Interviewer: The target is bacterial NrdH-redoxin, with this sequence: MAVHATLFTTPTCGYCRQAEEYLKRLDIPVKKRDISRDPRALEECQRRSGGSAVPVIVLKGKTIVGFDKARIDRILGIG

The starting antibody Fv is: VH: DVQLVESGGGLVQPGGSRKLSCAASGFTFSDHSMHWVRQAPEKGLEWVAYISASGRNKYYADTVKGRFTISRDNPKNTLFLQMTSLRSEDTAMYYCARDQYTEDEEYYGMDVWGAGTTVTVSS VL: DIQLTQSPASLAVSLGQRVTISCRASESVSSDGDNYLQWYQQKPGQPPKLLIYAASNLASGVPARFSGSGSGTDFSLNIHPVEEDDIAMYFCQQEFSIPWTFGGGTKLEIK

A model of the two together, with the target as the first chain:
């Protein structure tokens, strides 16, 4: 079963770029959802994270607020 | 049957106010974002306002911003458009429309429309 | 704001012919292989009806003689063969970026 991630992002988010790059180095496909242009993405991001701050990562059904590398590693079983 | 029914239209003087309602049935109203779209006589379609499924996020066309307010009452399956400071260019058929998007069905588009209610702004 | 330009503004065709309606966006309405462009049909005296979503997916109950294609800034609605029931206005619409916008419409008549 292939693992993929959803990344809630904005165009100006530096940590979002870092999160995307990290996930790609792990060979995890990333679906980006821009909360600044897409209100459905904003609504889902708010429901999952309680706020509008990005990045928010959904990975294996779990929500990660911020680029939390340690938590990504734990969810993936590599840390 | 999935259905949207608008009401509250009619004749209004410039500067006046009017509140439109849209009654929804046959689907889980609170799962769907909703739109108001208007069409002036013999003209094209103009998006007016959007409200998210929870009611938390609201957006308006520049032409109505500051004068119109979209809202919803999810327990009563009802969408509203409060219009104030009405102008002659607001004369149109007003449609409510369901957004097909849900978190389980990720495609966009207005897949259910009401028959519309007419607002006429004239002295 | 993303402007959508439809062409032609109107046309008349014979039954059974092919119709192609163009919609051009002032900036891309596509991202990561997804197209945020819809087509609607509006018959006289009726509300609009969703025909095509995501550029190429037929909405429920829409006959296979309708099809959509395109990406980025250039999109087309195709009807073949044209039937009398297809007399209507056709509108494209983007939901890539707020504010949502519609094209100016294309009127289809049967001659």
């Amino acid at each position: 079963m292939a693992v993929h991630a959803t990344l809630f992002t904005t165009p100006t988010c530096g940590y979002c770029r870092q999160a995307e790059e990290y996930l790609k180095r792990l060979d995890i496909p990333v679906k980006k959802r821009d909360i600044s242009r897409d209100p459905r993405a904003l609504e889902e991001c708010q429901r999952r994270s309680g706020g509008s701050a990005v990045p928010v990562i959904v990975l294996k059904g779990k929500t990660i607020v911020g680029f939390d590398k340690a938590r990504i590693d734990r969810i993936l079983g590599i840390g | 049957d999935v259905q949207l029914v608008e009401s509250g239209g009619g004749l209004v003087q410039p500067g006046g106010s009017r509140k439109l309602s849209c009654a929804a049935s046959g689907f889980t109203f609170s799962d769907h974002s909703m739109h108001w779209v208007r069409q002036a006589p013999e003209k094209g379609l103009e998006w007016v306002a959007y409200i998210s499924a929870s009611g938390r996020n609201k957006y308006y066309a520049d032409t109505v911003k500051g004068r119109f307010t979209i809202s919803r009452d999810n327990p009563k399956n009802t969408l509203f458009l409060q219009m104030t400071s009405l102008r002659s260019e607001d004369t149109a058929m007003y449609y409510c429309a369901r957004d097909q998007y849900t978190e389980d069905e990720e495609y966009y588009g207005m897949d259910v429309w009401g028959a519309g209610t007419t607002v006429t702004v004239s002295s | 704001d993303i402007q959508l330009t439809q062409s032609p503004a109107s046309l008349a065709v014979s039954l059974g012919q092919r119709v192609t309606i163009s919609c051009r966006a002032s900036e891309s309405v596509s991202s990561d292989g997804d197209n945020y462009l819809q087509w609607y049909q509006q018959k006289p005296g009726q509300p609009p009806k969703l025909l095509i979503y995501a550029a190429s997916n037929l909405a429920s109950g829409v006959p296979a003689r309708f099809s959509g294609s395109g990406s980025g800034t250039d999109f087309s609605l195709n009807i073949h063969p044209v039937e009398e029931d297809d007399i209507a206005m056709y509108f494209c619409q983007q939901e890539f970026s707020i504010p949502w916008t519609f094209g100016g419409g294309t009127k289809l008549e049967i001659k």

Designer: Every structure and outcome we discuss is computed, and none has been measured.

Interviewer: Numbering sequentially along each chain, the first variant is heavy-chain S54Y + D99G with light-chain E95D. How does it fare?

Designer: It ranks far lower than the starting design. In the start, heavy-chain S54 hydrogen-bonds to the target's E43, while heavy-chain D99 and light-chain E95 form salt bridges with the target's R40. The variant has no reliable predicted pose, so its contacts are unknown. Glycine removes an acid, aspartate shortens another, and tyrosine may crowd the serine's site, but we cannot separate those effects. The start remains the best design so far.

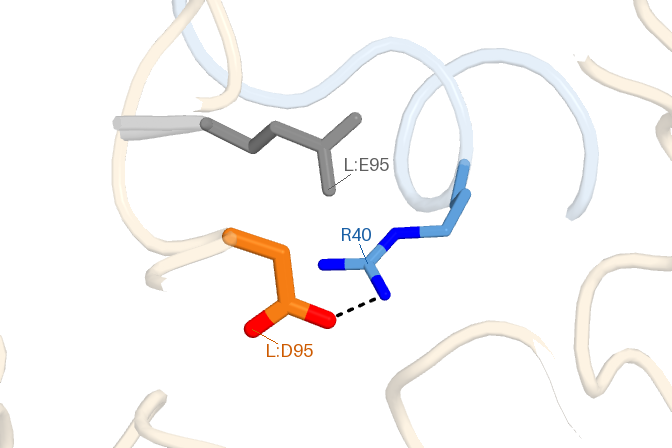
Light-chain E95D near the target's R40, with the old side chain in gray, the new one in orange and target residues in blue. Throughout, dashed lines are the polar contacts of just the one model drawn; only those that persist from model to model count as bonds in the text.

Interviewer: What about heavy-chain R56N, in CDR-H2?

Designer: It ranks about level with the start and is not kept. The arginine makes a salt bridge with the target's E43 and lies against Q46, whereas the shorter, neutral asparagine holds no lasting contact. Meanwhile, light-chain S97 comes to rest against the target's R37, and light-chain W100 against R40. Those gains may offset the loss, or the bridge may simply contribute little.

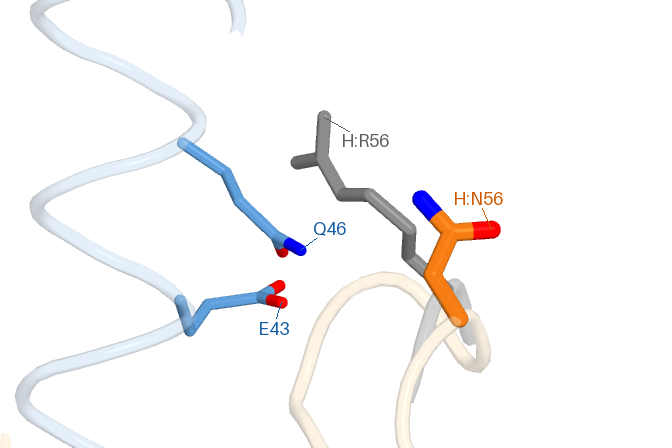
Heavy-chain R56N with the target's E43 and Q46.

Interviewer: How does heavy-chain D99E do, in CDR-H3?

Designer: It is computed to be unfavorable, so aspartate stays. Glutamate still forms the salt bridge with the target's R40, but heavy-chain Y101 loses its hydrogen bond to the target's E44. The extra methylene may nudge the loop out of position, which suggests that length matters here as well as charge.

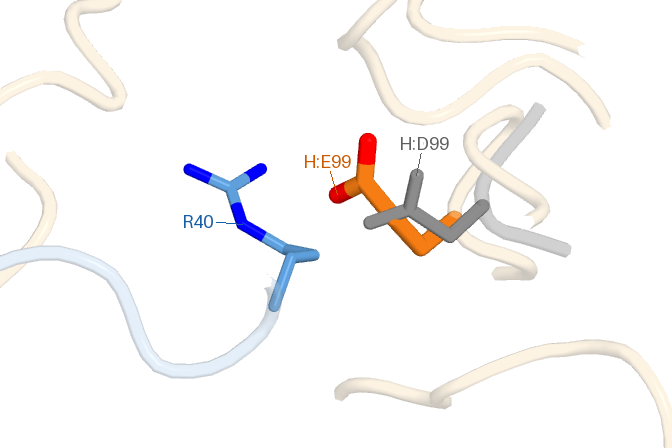
Heavy-chain D99E beside the target's R40.

Interviewer: And light-chain W100Y, in CDR-L3?

Designer: That mutation is predicted to boost binding, and the variant becomes the best design so far. Tryptophan sits against the target's P39, while tyrosine hydrogen-bonds to R40. Its hydroxyl can accept a hydrogen bond from arginine, which tryptophan's ring nitrogen cannot. A polar partner for R40 seems to be worth more here than the larger ring against the proline.

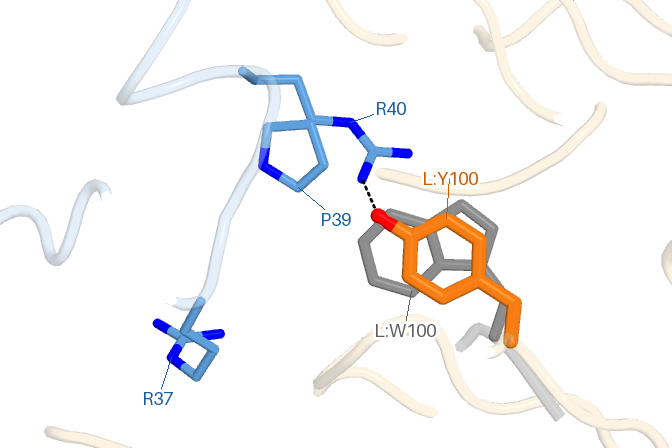
Light-chain W100Y with the target's R37, P39 and R40.

Interviewer: With that tyrosine in place, what does light-chain D32L do?

Designer: It ranks much lower and is dropped. This CDR-L1 aspartate only grazes the target's K32, and the leucine lies against K31 instead. Heavy-chain E103 gains packing with the target's R47, and heavy-chain E106 is no longer close to the like-charged E44. Those changes sound harmless, so the contacts don't explain the fall. Losing an acid near a basic stretch of the target is one possible cause.

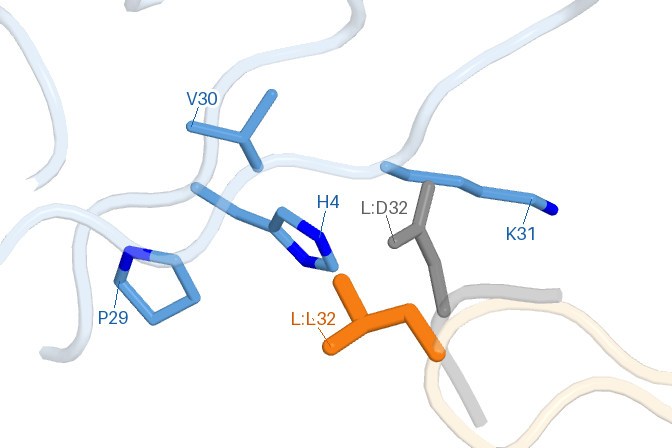
Light-chain D32L, with the old binder laid onto the new pose, near the target's H4, P29, V30 and K31.

Interviewer: What happens with heavy-chain Q100L and light-chain S31E + F96Y together?

Designer: The combination ranks higher, and all three mutations go into the best design so far. Light-chain S31 has no stable contact, but glutamate there reaches the target's R37 and forms a salt bridge. Light-chain Y96 does what the phenylalanine does, hydrogen-bonding to R37 through the backbone and lying against it. Heavy-chain position 100 makes no persistent target contact with either side chain. The new charge pair is a plausible reason for the gain, though no variant tests it alone.

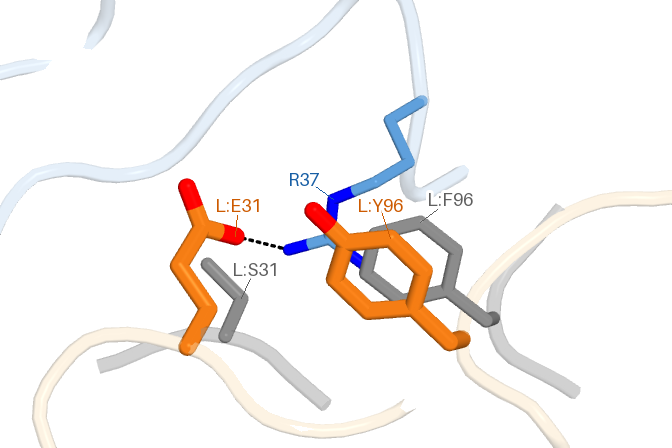
Light-chain S31E + F96Y around the target's R37.

Interviewer: Where does heavy-chain A53F + Y101F land?

Designer: Far below the best design so far, and neither mutation is kept. Heavy-chain A53 just brushes the target's E43, and heavy-chain Y101 hydrogen-bonds to R33 while resting on R40. The variant cannot be placed on the target with confidence. Phenylalanine at 53 puts a bulky, nonpolar ring near an acid, and at 101 it lacks the hydroxyl for the hydrogen bond. Either could be responsible.

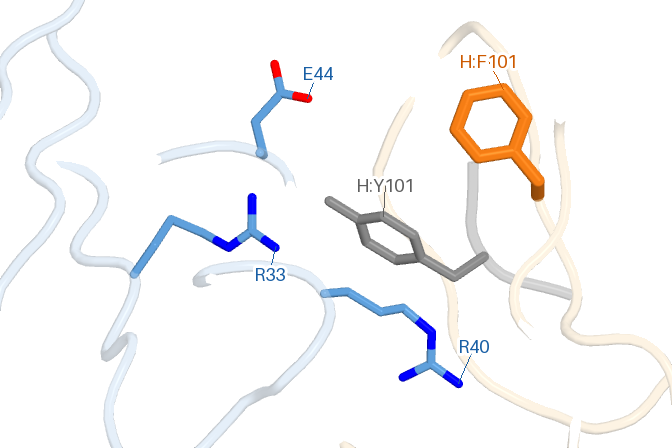
Heavy-chain Y101F with the target's R33, R40 and E44.

Interviewer: Take heavy-chain Y50S with light-chain Y36L + Y96W. What is the result?

Designer: It is computed to be strongly unfavorable and is set aside. Beforehand, heavy-chain Y50 lies across the target's P39 and R40, light-chain Y96 engages R37, and light-chain Y36 lightly touches that same arginine. No dependable pose emerges afterward. Aromatic rings offer broad faces to proline and arginine, so removing them at 50 and 36 while enlarging the one at 96 may spoil the fit.

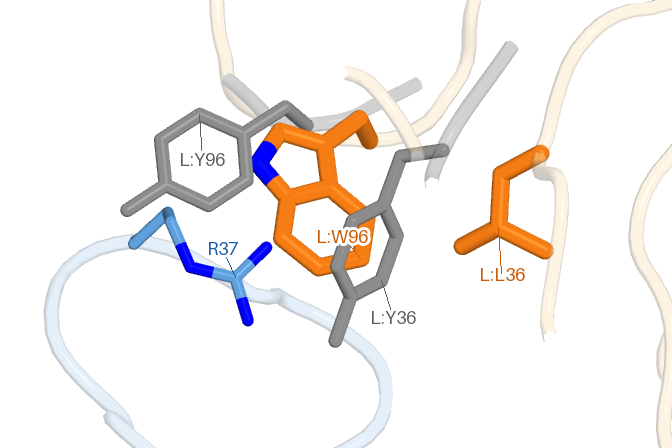
Light-chain Y36L + Y96W near the target's R37.

Interviewer: How about heavy-chain Y101F paired with light-chain Y100Q?

Designer: The pair is predicted to diminish binding sharply, so both tyrosines stay. Heavy-chain Y101 hydrogen-bonds to the target's R33, and light-chain Y100 to R40. The variant's placement is too uncertain to read contacts from. Phenylalanine cannot supply a hydroxyl, and glutamine, though polar, lacks tyrosine's reach and rigidity. How the loss divides between them is unknown.

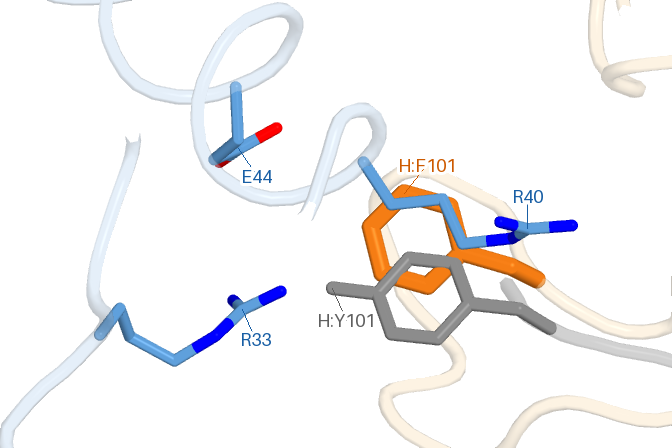
Heavy-chain Y101F alongside the target's R33, R40 and E44.

Interviewer: And heavy-chain N57G with light-chain D32S + Y100N?

Designer: This variant ranks far lower and is discarded. Heavy-chain N57 nestles against the target's L42 and hydrogen-bonds to E43 and Q46, and glycine has no side chain for that job. Asparagine at light-chain 100 may be too short to reach the target's R40 as tyrosine does. Light-chain D32 has no consistent contact to lose, although serine removes its charge. With no trustworthy pose for the variant, these remain inferences.

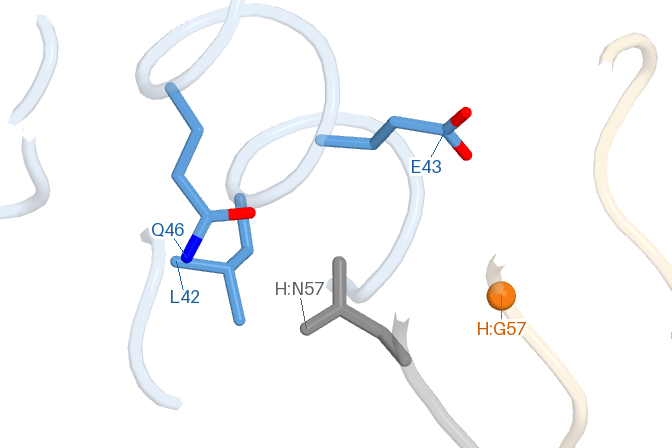
Heavy-chain N57G with the target's L42, E43 and Q46.

Interviewer: What comes of heavy-chain Y50F with light-chain Y96S?

Designer: It ranks lower, leaving the best design so far unchanged. Heavy-chain F50 still covers the target's P39 and R40, as the tyrosine does. Light-chain S96 keeps the backbone hydrogen bond to the target's R37 but loses the ring's packing against it. That missing surface is the visible difference and the likelier cause, although the hydroxyl at heavy-chain 50 could matter too.

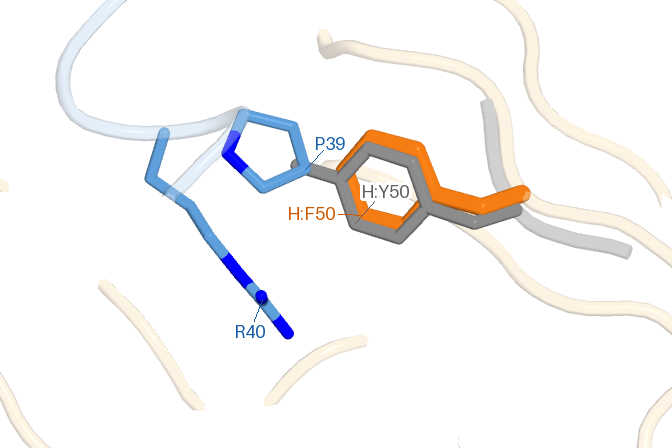
Heavy-chain Y50F against the target's P39 and R40.

Interviewer: What does light-chain I98V do, in CDR-L3?

Designer: It is predicted to diminish binding, so isoleucine is retained. Isoleucine presses against the target's P39, while valine, one carbon smaller, only skims P39 and R37. Proline's ring is nonpolar, and the contact apparently needs a side chain long enough to meet it closely.

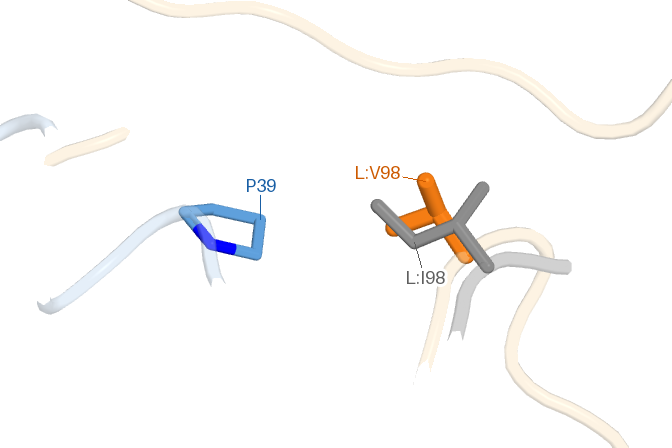
Light-chain I98V beside the target's P39.

Interviewer: How does heavy-chain H32R + A53T compare?

Designer: It is computed to be favorable and takes over as the best design so far. Where alanine hardly reaches the target's E43, threonine hydrogen-bonds to it, joining heavy-chain S52, S54 and N57 around that acid. Neither histidine nor arginine at heavy-chain 32, in CDR-H1, keeps contact with the target. The gain comes despite heavy-chain E106 losing a salt bridge with the target's R33. A small hydroxyl side chain suits a carboxylate, but an indirect effect of the arginine cannot be excluded.

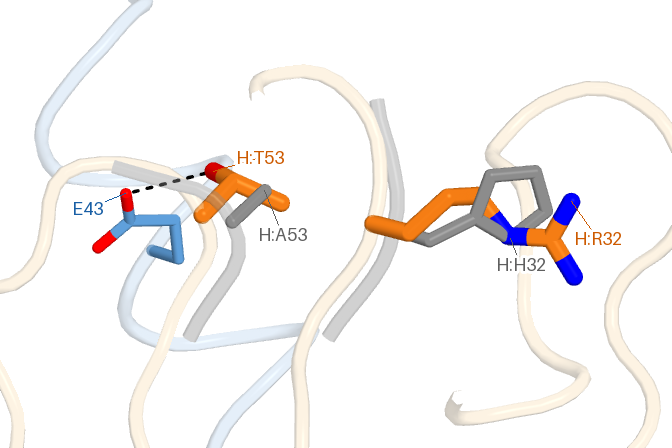
Heavy-chain H32R + A53T, with the target's E43.

Interviewer: From there, what about heavy-chain D99S + Y101F?

Designer: It ranks much lower and is not adopted. Serine reduces the salt bridge with the target's R40 to a hydrogen bond. Phenylalanine still lies on R40 but loses the hydrogen bond to R33. CDR-H2 is affected too: heavy-chain T53 gains a backbone hydrogen bond and packing with the target's E43, while heavy-chain S52 and S54 lose hydrogen bonds to it and R56 loses its salt bridge. Every variant containing Y101F ranks far lower, which casts suspicion on it, but it never appears alone.

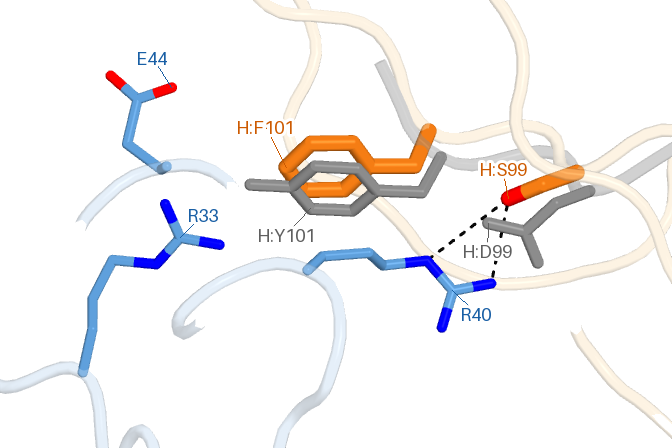
Heavy-chain D99S + Y101F with the target's R33, R40 and E44.

Interviewer: And heavy-chain R56I + Y108L with light-chain S97M?

Designer: That set is computed to be very unfavorable and is left behind. Heavy-chain I56 gives up the salt bridge and packing with the target's E43 and only grazes Q46. Heavy-chain L108 still contacts R40 but loses the tyrosine's hydrogen bond and packing with D38. Light-chain M97 loses the serine's faint touch on R37. Heavy-chain Y101 gains packing with the target's R33, evidently without compensating. Since R56N makes little difference in an earlier background, Y108L is a reasonable suspect, though isoleucine or methionine may bring problems of its own.

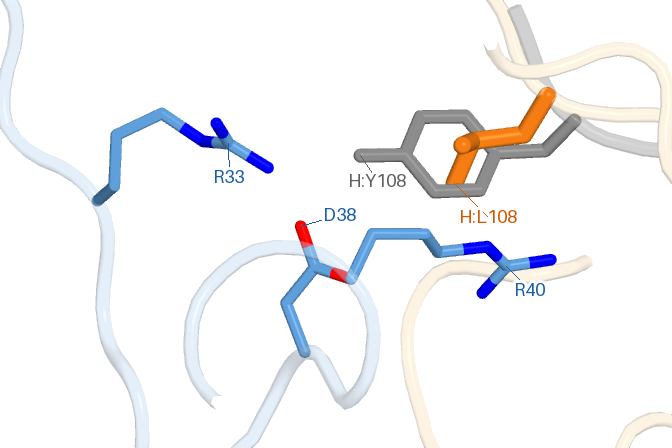
Heavy-chain Y108L with the target's R33, D38 and R40.

Interviewer: Which design is best overall?

Designer: The one carrying heavy-chain H32R + A53T + Q100L and light-chain S31E + F96Y + W100Y. It ranks far higher than the start, and its interface is predicted with confidence. Its sequence is: VH: DVQLVESGGGLVQPGGSRKLSCAASGFTFSDRSMHWVRQAPEKGLEWVAYISTSGRNKYYADTVKGRFTISRDNPKNTLFLQMTSLRSEDTAMYYCARDLYTEDEEYYGMDVWGAGTTVTVSS VL: DIQLTQSPASLAVSLGQRVTISCRASESVSEDGDNYLQWYQQKPGQPPKLLIYAASNLASGVPARFSGSGSGTDFSLNIHPVEEDDIAMYFCQQEYSIPYTFGGGTKLEIK

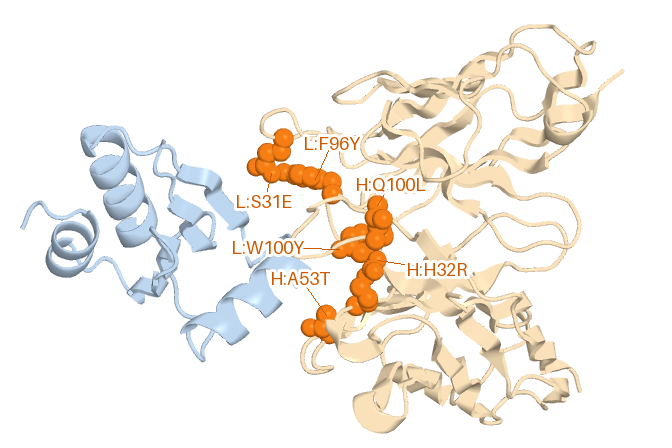
The whole final complex, with the target in pale blue, the binder in pale orange and the side chains that differ from the start as orange spheres.

Interviewer: So what does this target want from a binder?

Designer: The predictions favor acids and tyrosines around its arginines. The target's R40 is central, met by heavy-chain D99 and light-chain E95, the hydroxyl of light-chain Y100, and the rings of heavy-chain Y50, Y101 and Y108. The latter two also hydrogen-bond to the target's R33 and D38, respectively. Its R37 suits an acid at light-chain 31 and a phenylalanine or tyrosine at light-chain 96, while heavy-chain E103 and E106 pair with its R47 and K31.

The target's P39 favors close nonpolar contact from light-chain I98 and heavy-chain Y50 and Y59. Its E43 suits small hydrogen-bond donors at heavy-chain 52, 53, 54 and 57, while the salt bridge from heavy-chain R56 looks more expendable.

Single mutations argue against lengthening heavy-chain D99, shortening light-chain I98 or putting leucine at light-chain 32. With less certainty, because the mutations come in groups, the predictions also disfavor bulky rings beside the target's E43, removing the acids at its R40, and stripping rings or hydroxyls from the tyrosines that meet its arginines.